# Side-chain changes in a minibinder against 8-oxo-dGTP diphosphatase

An arginine ends the chain of the target, 8-oxo-dGTP diphosphatase from Micrococcales, placing a long, charged side chain beside a surface rich in alanine, valine and leucine. Mutants of an 82-residue minibinder against this site were each compared with the working design, the best obtained up to that point. All structures and effects on binding were computed rather than measured.

Target sequence: MPPSPADAEPLRVVAAVIADGSRVLACRRAPGKDAAGRWEFPGGKVEAGETPEEALEREIREELGVPIRVGALLDRTTTVVGTRAIDLACYAAALTGAVPESSTDHDLLRWVESGDLDTLDWADADRPVVRVLGER

Starting binder: SRKALEKYLAAAKKAVEEYEKKGKSPVVMAFFLAVNLQAVPDPEIQEIAKELSKLLEEPNANKKMIKAIKKLIKRLKEILGQ

At the start, binder helix 2 supplied most of the interface through Val27, Val28, Met29, Phe31, Phe32 and Val35. Binder Lys7 and Lys24 formed salt bridges with target Asp20 and Glu113, respectively.

## M29D

The predicted affinity class for M29D was unaltered. In helix 2, Met29 had rested on target Gly21 and Ser22, whereas aspartate, in a different pose, formed a salt bridge with target Arg136. One interaction may have offset the other, and methionine was retained.

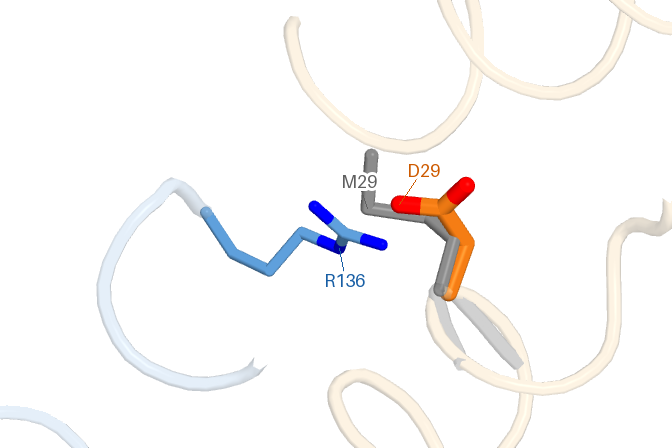
M29D beside target Arg136, with the old binder laid onto the new pose, the old side chain gray, the new orange and the target blue. Throughout, dashed lines are the polar contacts of just the one model drawn; the discussion ignores those that don't recur across predictions.

## F32V

Variant F32V was predicted to be strongly affinity-lowering. Phe32 had spanned target Ala19, Asp20 and Gly21, but valine, apparently too short, reached only Ala19. The pose shifted, and despite new contacts elsewhere, the binder lost its Lys24 salt bridge and the packing of Val28 against target Ser22 and Val24.

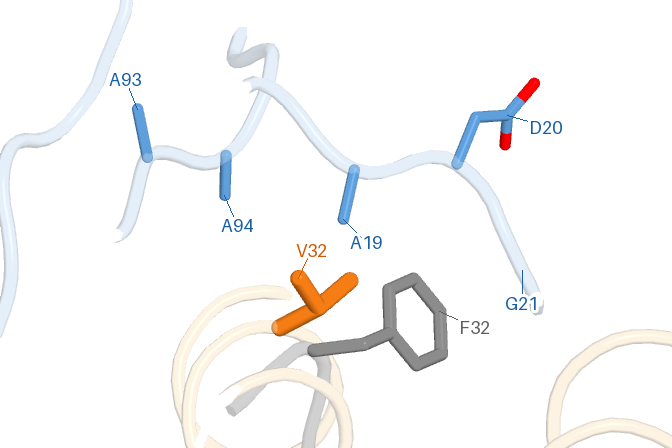
F32V with target Ala19, Asp20 and Gly21.

## F32H

Modelled binding after F32H was weaker. Histidine still met target Asp20 and Gly21 and hydrogen-bonded to the Gly21 backbone, but left Ala19, while binder Lys7 lost its salt bridge. The polar bond probably could not repay these losses.

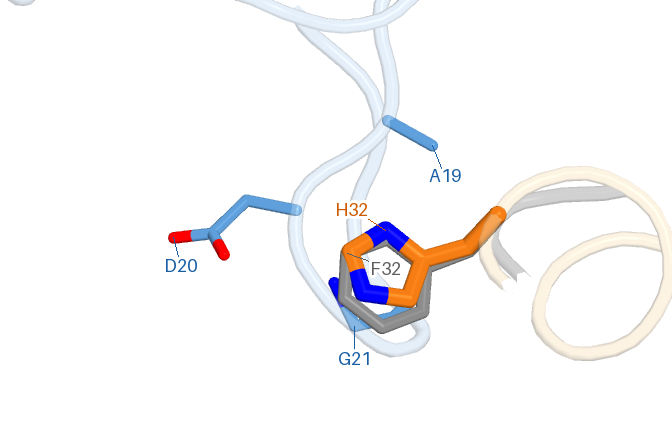
F32H beside target Ala19, Asp20 and Gly21.

## V35Y

The computed affinity class for V35Y was compromised. Val35, in helix 2, had fitted against target Arg69, Ala92 and Ala94, whereas tyrosine only grazed Arg69. The pose shifted and binder Lys24 lost its salt bridge, suggesting too little room for the ring.

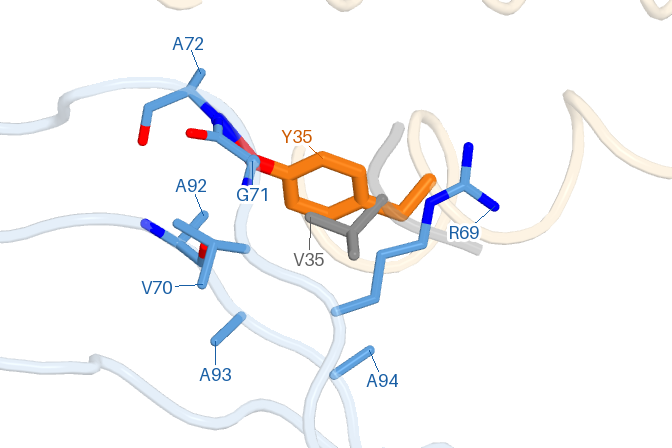
V35Y with target Arg69, Ala92, Ala94 and their neighbours.

## N36T

Variant N36T was modelled as affinity-enhancing and became the working design. Both asparagine and threonine at this helix 2 position only brushed target Arg69 and Ala94, so the contacts did not explain the gain.

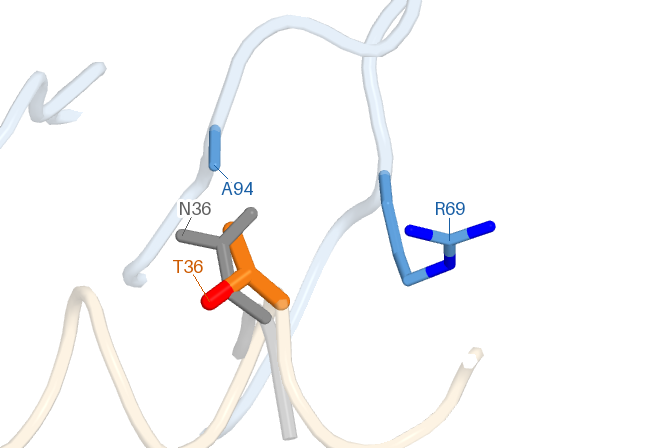
N36T near target Arg69 and Ala94.

## F32Y

Predicted binding after F32Y was about the same, and phenylalanine stayed. Tyrosine likewise covered target Ala19, Asp20 and Gly21, suggesting that the shared ring mattered and the hydroxyl added little.

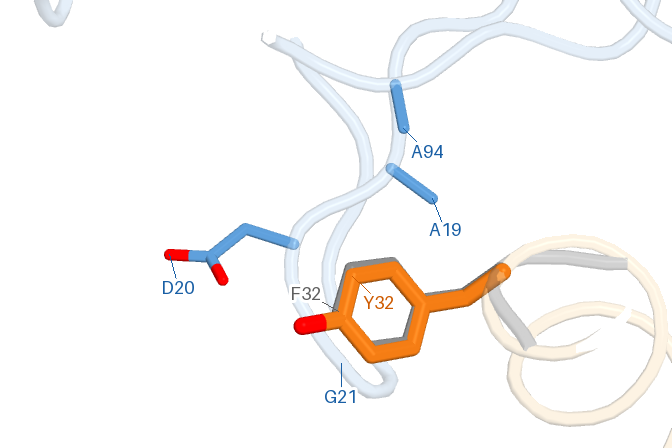
F32Y with target Ala19, Asp20, Gly21 and Ala94.

## S53F

The predicted affinity class for S53F was severely compromised. Ser53, in helix 3, had scarcely reached target Ala72, while phenylalanine lay against both Gly71 and Ala72. The added contact did not explain the loss, although the ring may have crowded this strand.

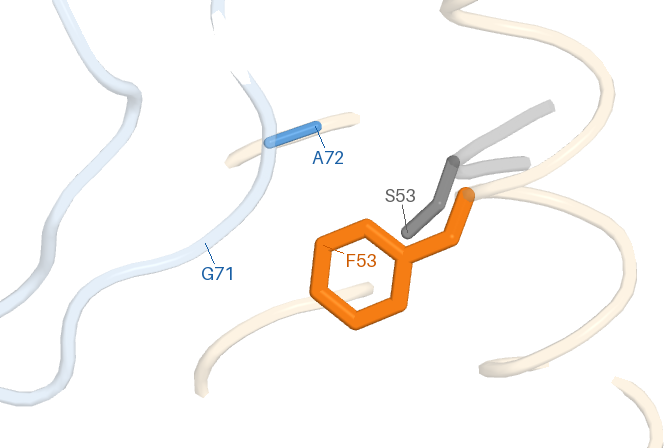
S53F beside target Gly71 and Ala72.

## V35M

Variant V35M was computed to be sharply affinity-lowering. Valine had nestled against target Arg69, Ala92, Ala93 and Ala94, but methionine merely skimmed target Gly21 in a shifted pose. Binder Lys7 and Lys24 both lost their salt bridges. Like tyrosine, methionine seemed too long for this position.

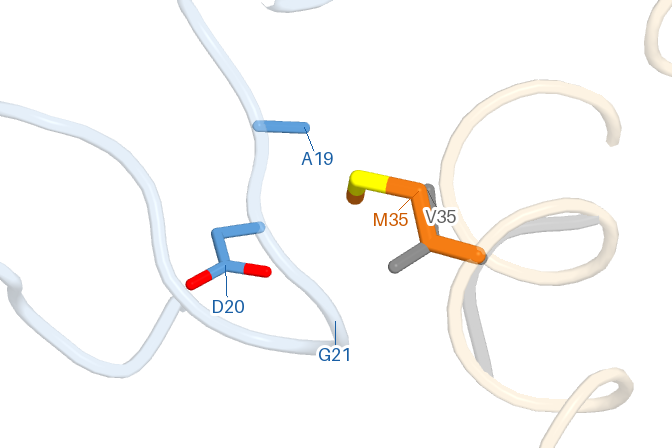
V35M with target Ala19, Asp20 and Gly21, the old binder laid onto the new pose.

## A39W

Binding after A39W was predicted to be weaker. Ala39, in helix 2, had made marginal contact with target Arg69, and tryptophan leaned on it more fully. Indole often pairs well with arginine, so the contacts left this loss unexplained.

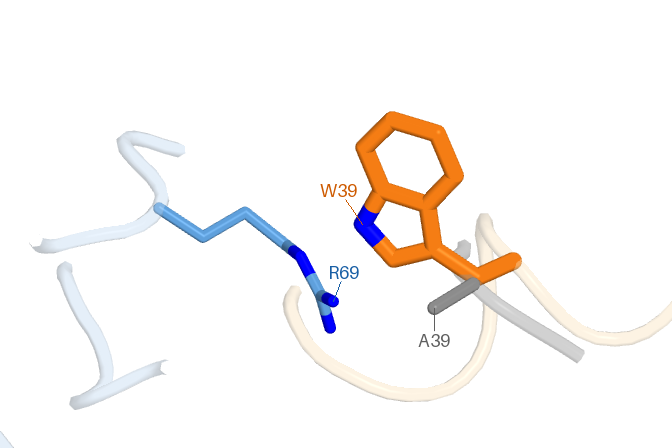
A39W beside target Arg69.

## E57Q

The modelled affinity class for E57Q was improved, and the change joined N36T in the working design. Glu57, in helix 3, had lacked a stable target partner, whereas glutamine hydrogen-bonded to the backbone of target Leu73. Unlike a carboxylate, an amide can donate a hydrogen bond, which plausibly accounted for the gain.

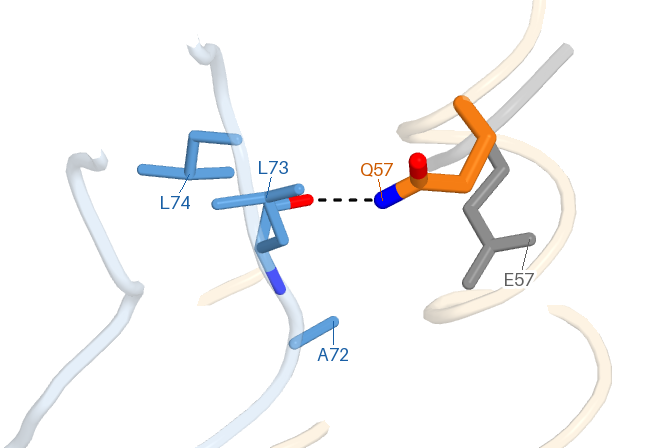
E57Q with target Ala72, Leu73 and Leu74.

## F32D

Variant F32D was predicted to be severely affinity-lowering. The mutant could not be placed reliably on the target, leaving its contacts unknown. A short, charged side chain presumably could not replace the ring over target Ala19, Asp20 and Gly21, and Asp20 may also have repelled it.

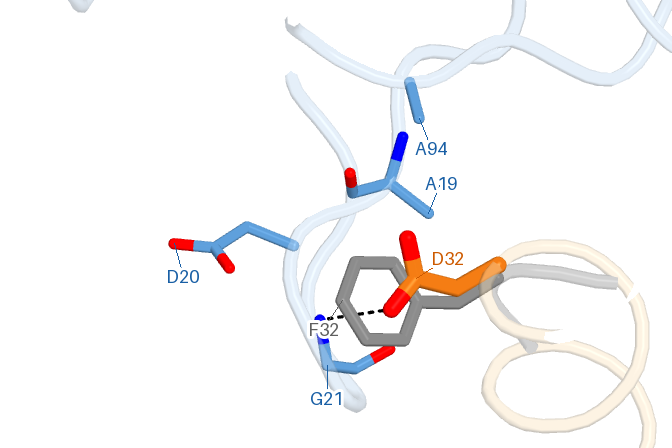
F32D with target Ala19, Asp20, Gly21 and Ala94.

## F31V

Computed binding after F31V was far stronger, and the change entered the working design. At this helix 2 position, valine kept contact with target Ala19, Leu74 and Ala92 while giving up Val17 and Leu133. The backbones of binder Gly23 and Asn60 gained hydrogen bonds to target Arg136 and Glu135, respectively, and binder Val28 reached target Arg23. The bulky ring may have kept the surrounding surfaces from settling together.

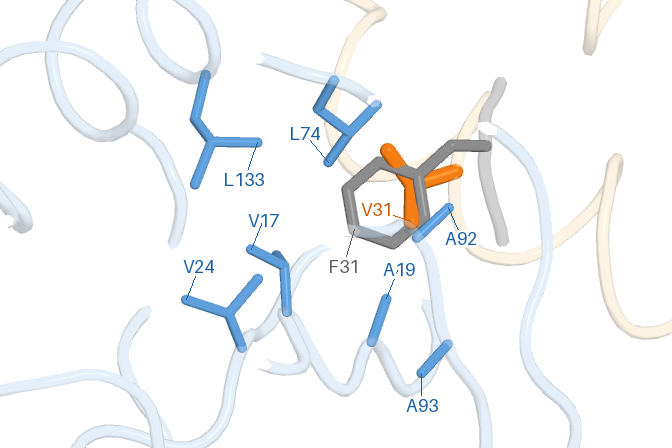
F31V among target Val17, Ala19, Leu74, Ala92 and Leu133.

## F32I

The predicted affinity class for F32I was greatly compromised. No dependable binding arrangement emerged once the ring over target Ala19, Asp20 and Gly21 was gone. As with valine, hydrophobicity without a flat aromatic face appeared insufficient.

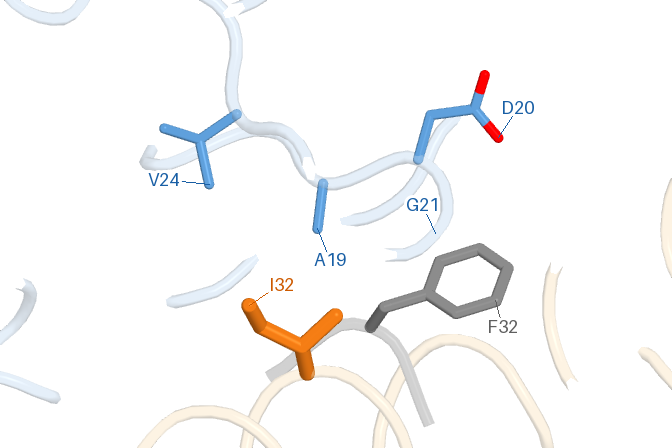
F32I with target Ala19, Asp20, Gly21 and Val24.

## T36S

Variant T36S was modelled as affinity-preserving, and threonine was kept. Thr36 had lightly touched target Ala94, and serine brushed both Arg69 and Ala94. Threonine's methyl group thus seemed to contribute little.

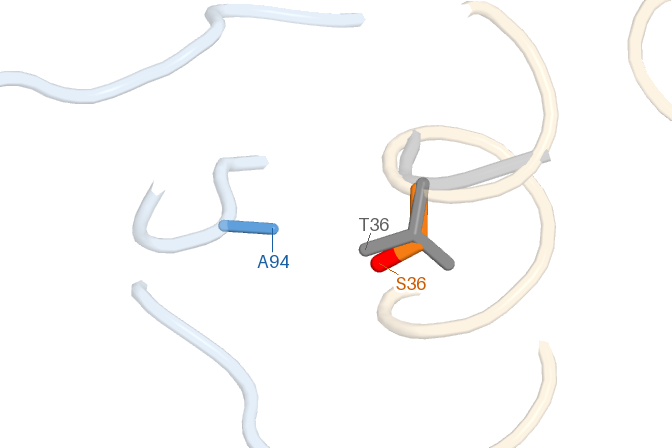
T36S near target Ala94.

## F32Y in the F31V/N36T/E57Q background

Predicted binding after F32Y was again about the same, and the change was not adopted. Either ring covered target Ala19, Asp20 and Gly21, so tolerance of the hydroxyl appeared to persist beside the smaller binder Val31.

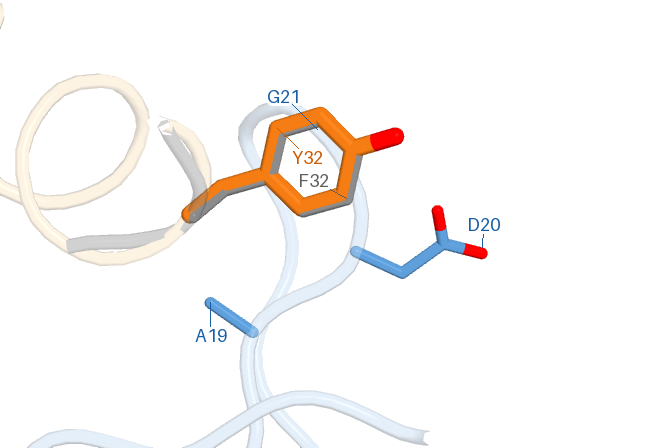
F32Y beside target Ala19, Asp20 and Gly21.

## K14E

The computed affinity class for K14E was unaltered, and lysine remained. Lys14, in helix 1, had made glancing contact with target Ser22 and Glu113, and glutamate grazed only Ser22. The position was probably too peripheral for charge reversal to matter.

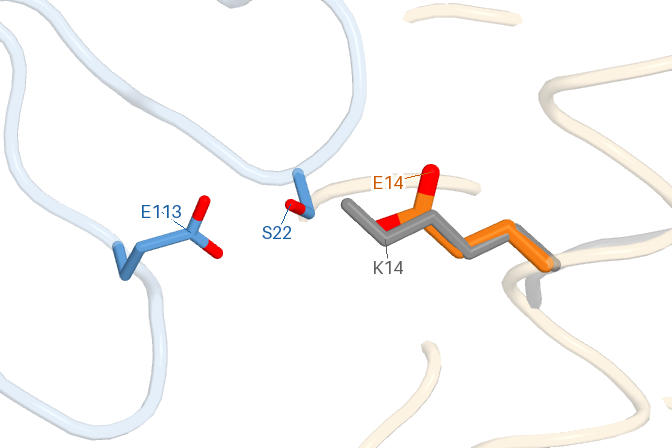
K14E near target Ser22 and Glu113.

## P59R

Variant P59R was predicted to be affinity-preserving. Pro59, in a binder loop, had hardly met target Glu135, while arginine formed a salt bridge with target Asp75 and lay against Val132. The cost of ordering and desolvating arginine may have cancelled these gains, and proline was kept.

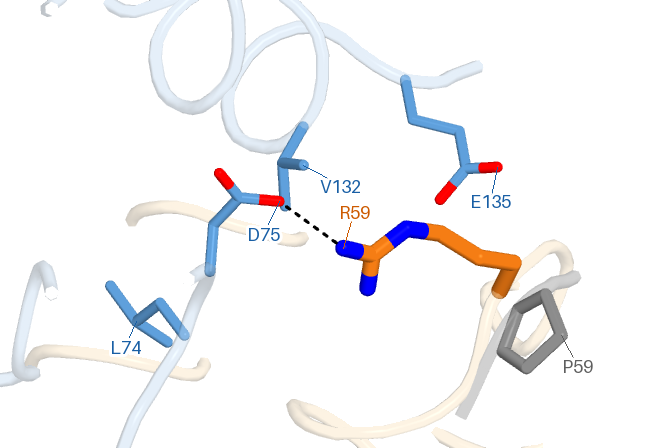
P59R with target Leu74, Asp75, Val132 and Glu135.

## N62A

Modelled binding after N62A was about the same, and asparagine stayed. Asn62, in helix 4, had hydrogen-bonded to the backbones of target Glu135 and Arg136, whereas alanine kept only the packing against Arg136. Binder Val27 gained contact with target Glu135, and binder Lys7 lost its salt bridge. The lost polar interactions were perhaps worth little, or were offset by the new packing.

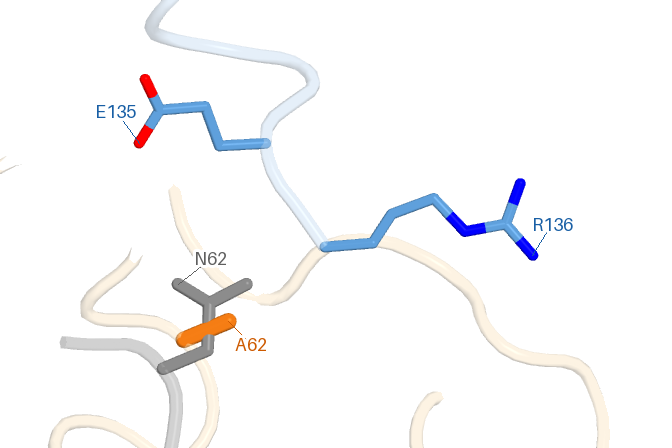
N62A beside target Glu135 and Arg136.

## F31V/N36T/E57Q

The best design carried F31V/N36T/E57Q. It was predicted to bind far better than the start, with a confidently modelled interface.

Final binder: SRKALEKYLAAAKKAVEEYEKKGKSPVVMAVFLAVTLQAVPDPEIQEIAKELSKLLQEPNANKKMIKAIKKLIKRLKEILGQ

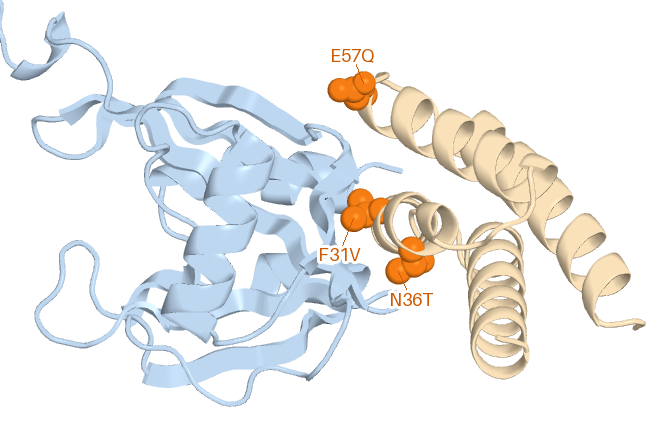
The final complex, with the target pale blue, the binder pale orange and the side chains of F31V/N36T/E57Q as orange spheres.

The predictions favored an interface carried by binder helix 2, with side-chain size matched to each position. Position 32 called for phenylalanine or tyrosine across target Ala19, Asp20 and Gly21. Compact valine suited both position 31, against target Ala19, Leu74 and Ala92, and position 35, against target Arg69 and Ala92 to Ala94. Binder Val27 and Val28 added nonpolar packing but were never varied. Around this core, the models preferred threonine or serine at binder position 36, and glutamine at 57 to bond with the backbone of target Leu73.

The substitutions tried at binder positions 14, 29, 59 and 62 made little predicted difference, even when they added a salt bridge. The predictions disfavored valine, isoleucine, histidine or aspartate at position 32, longer side chains at 35, and bulky aromatic rings at 31, 39 and 53.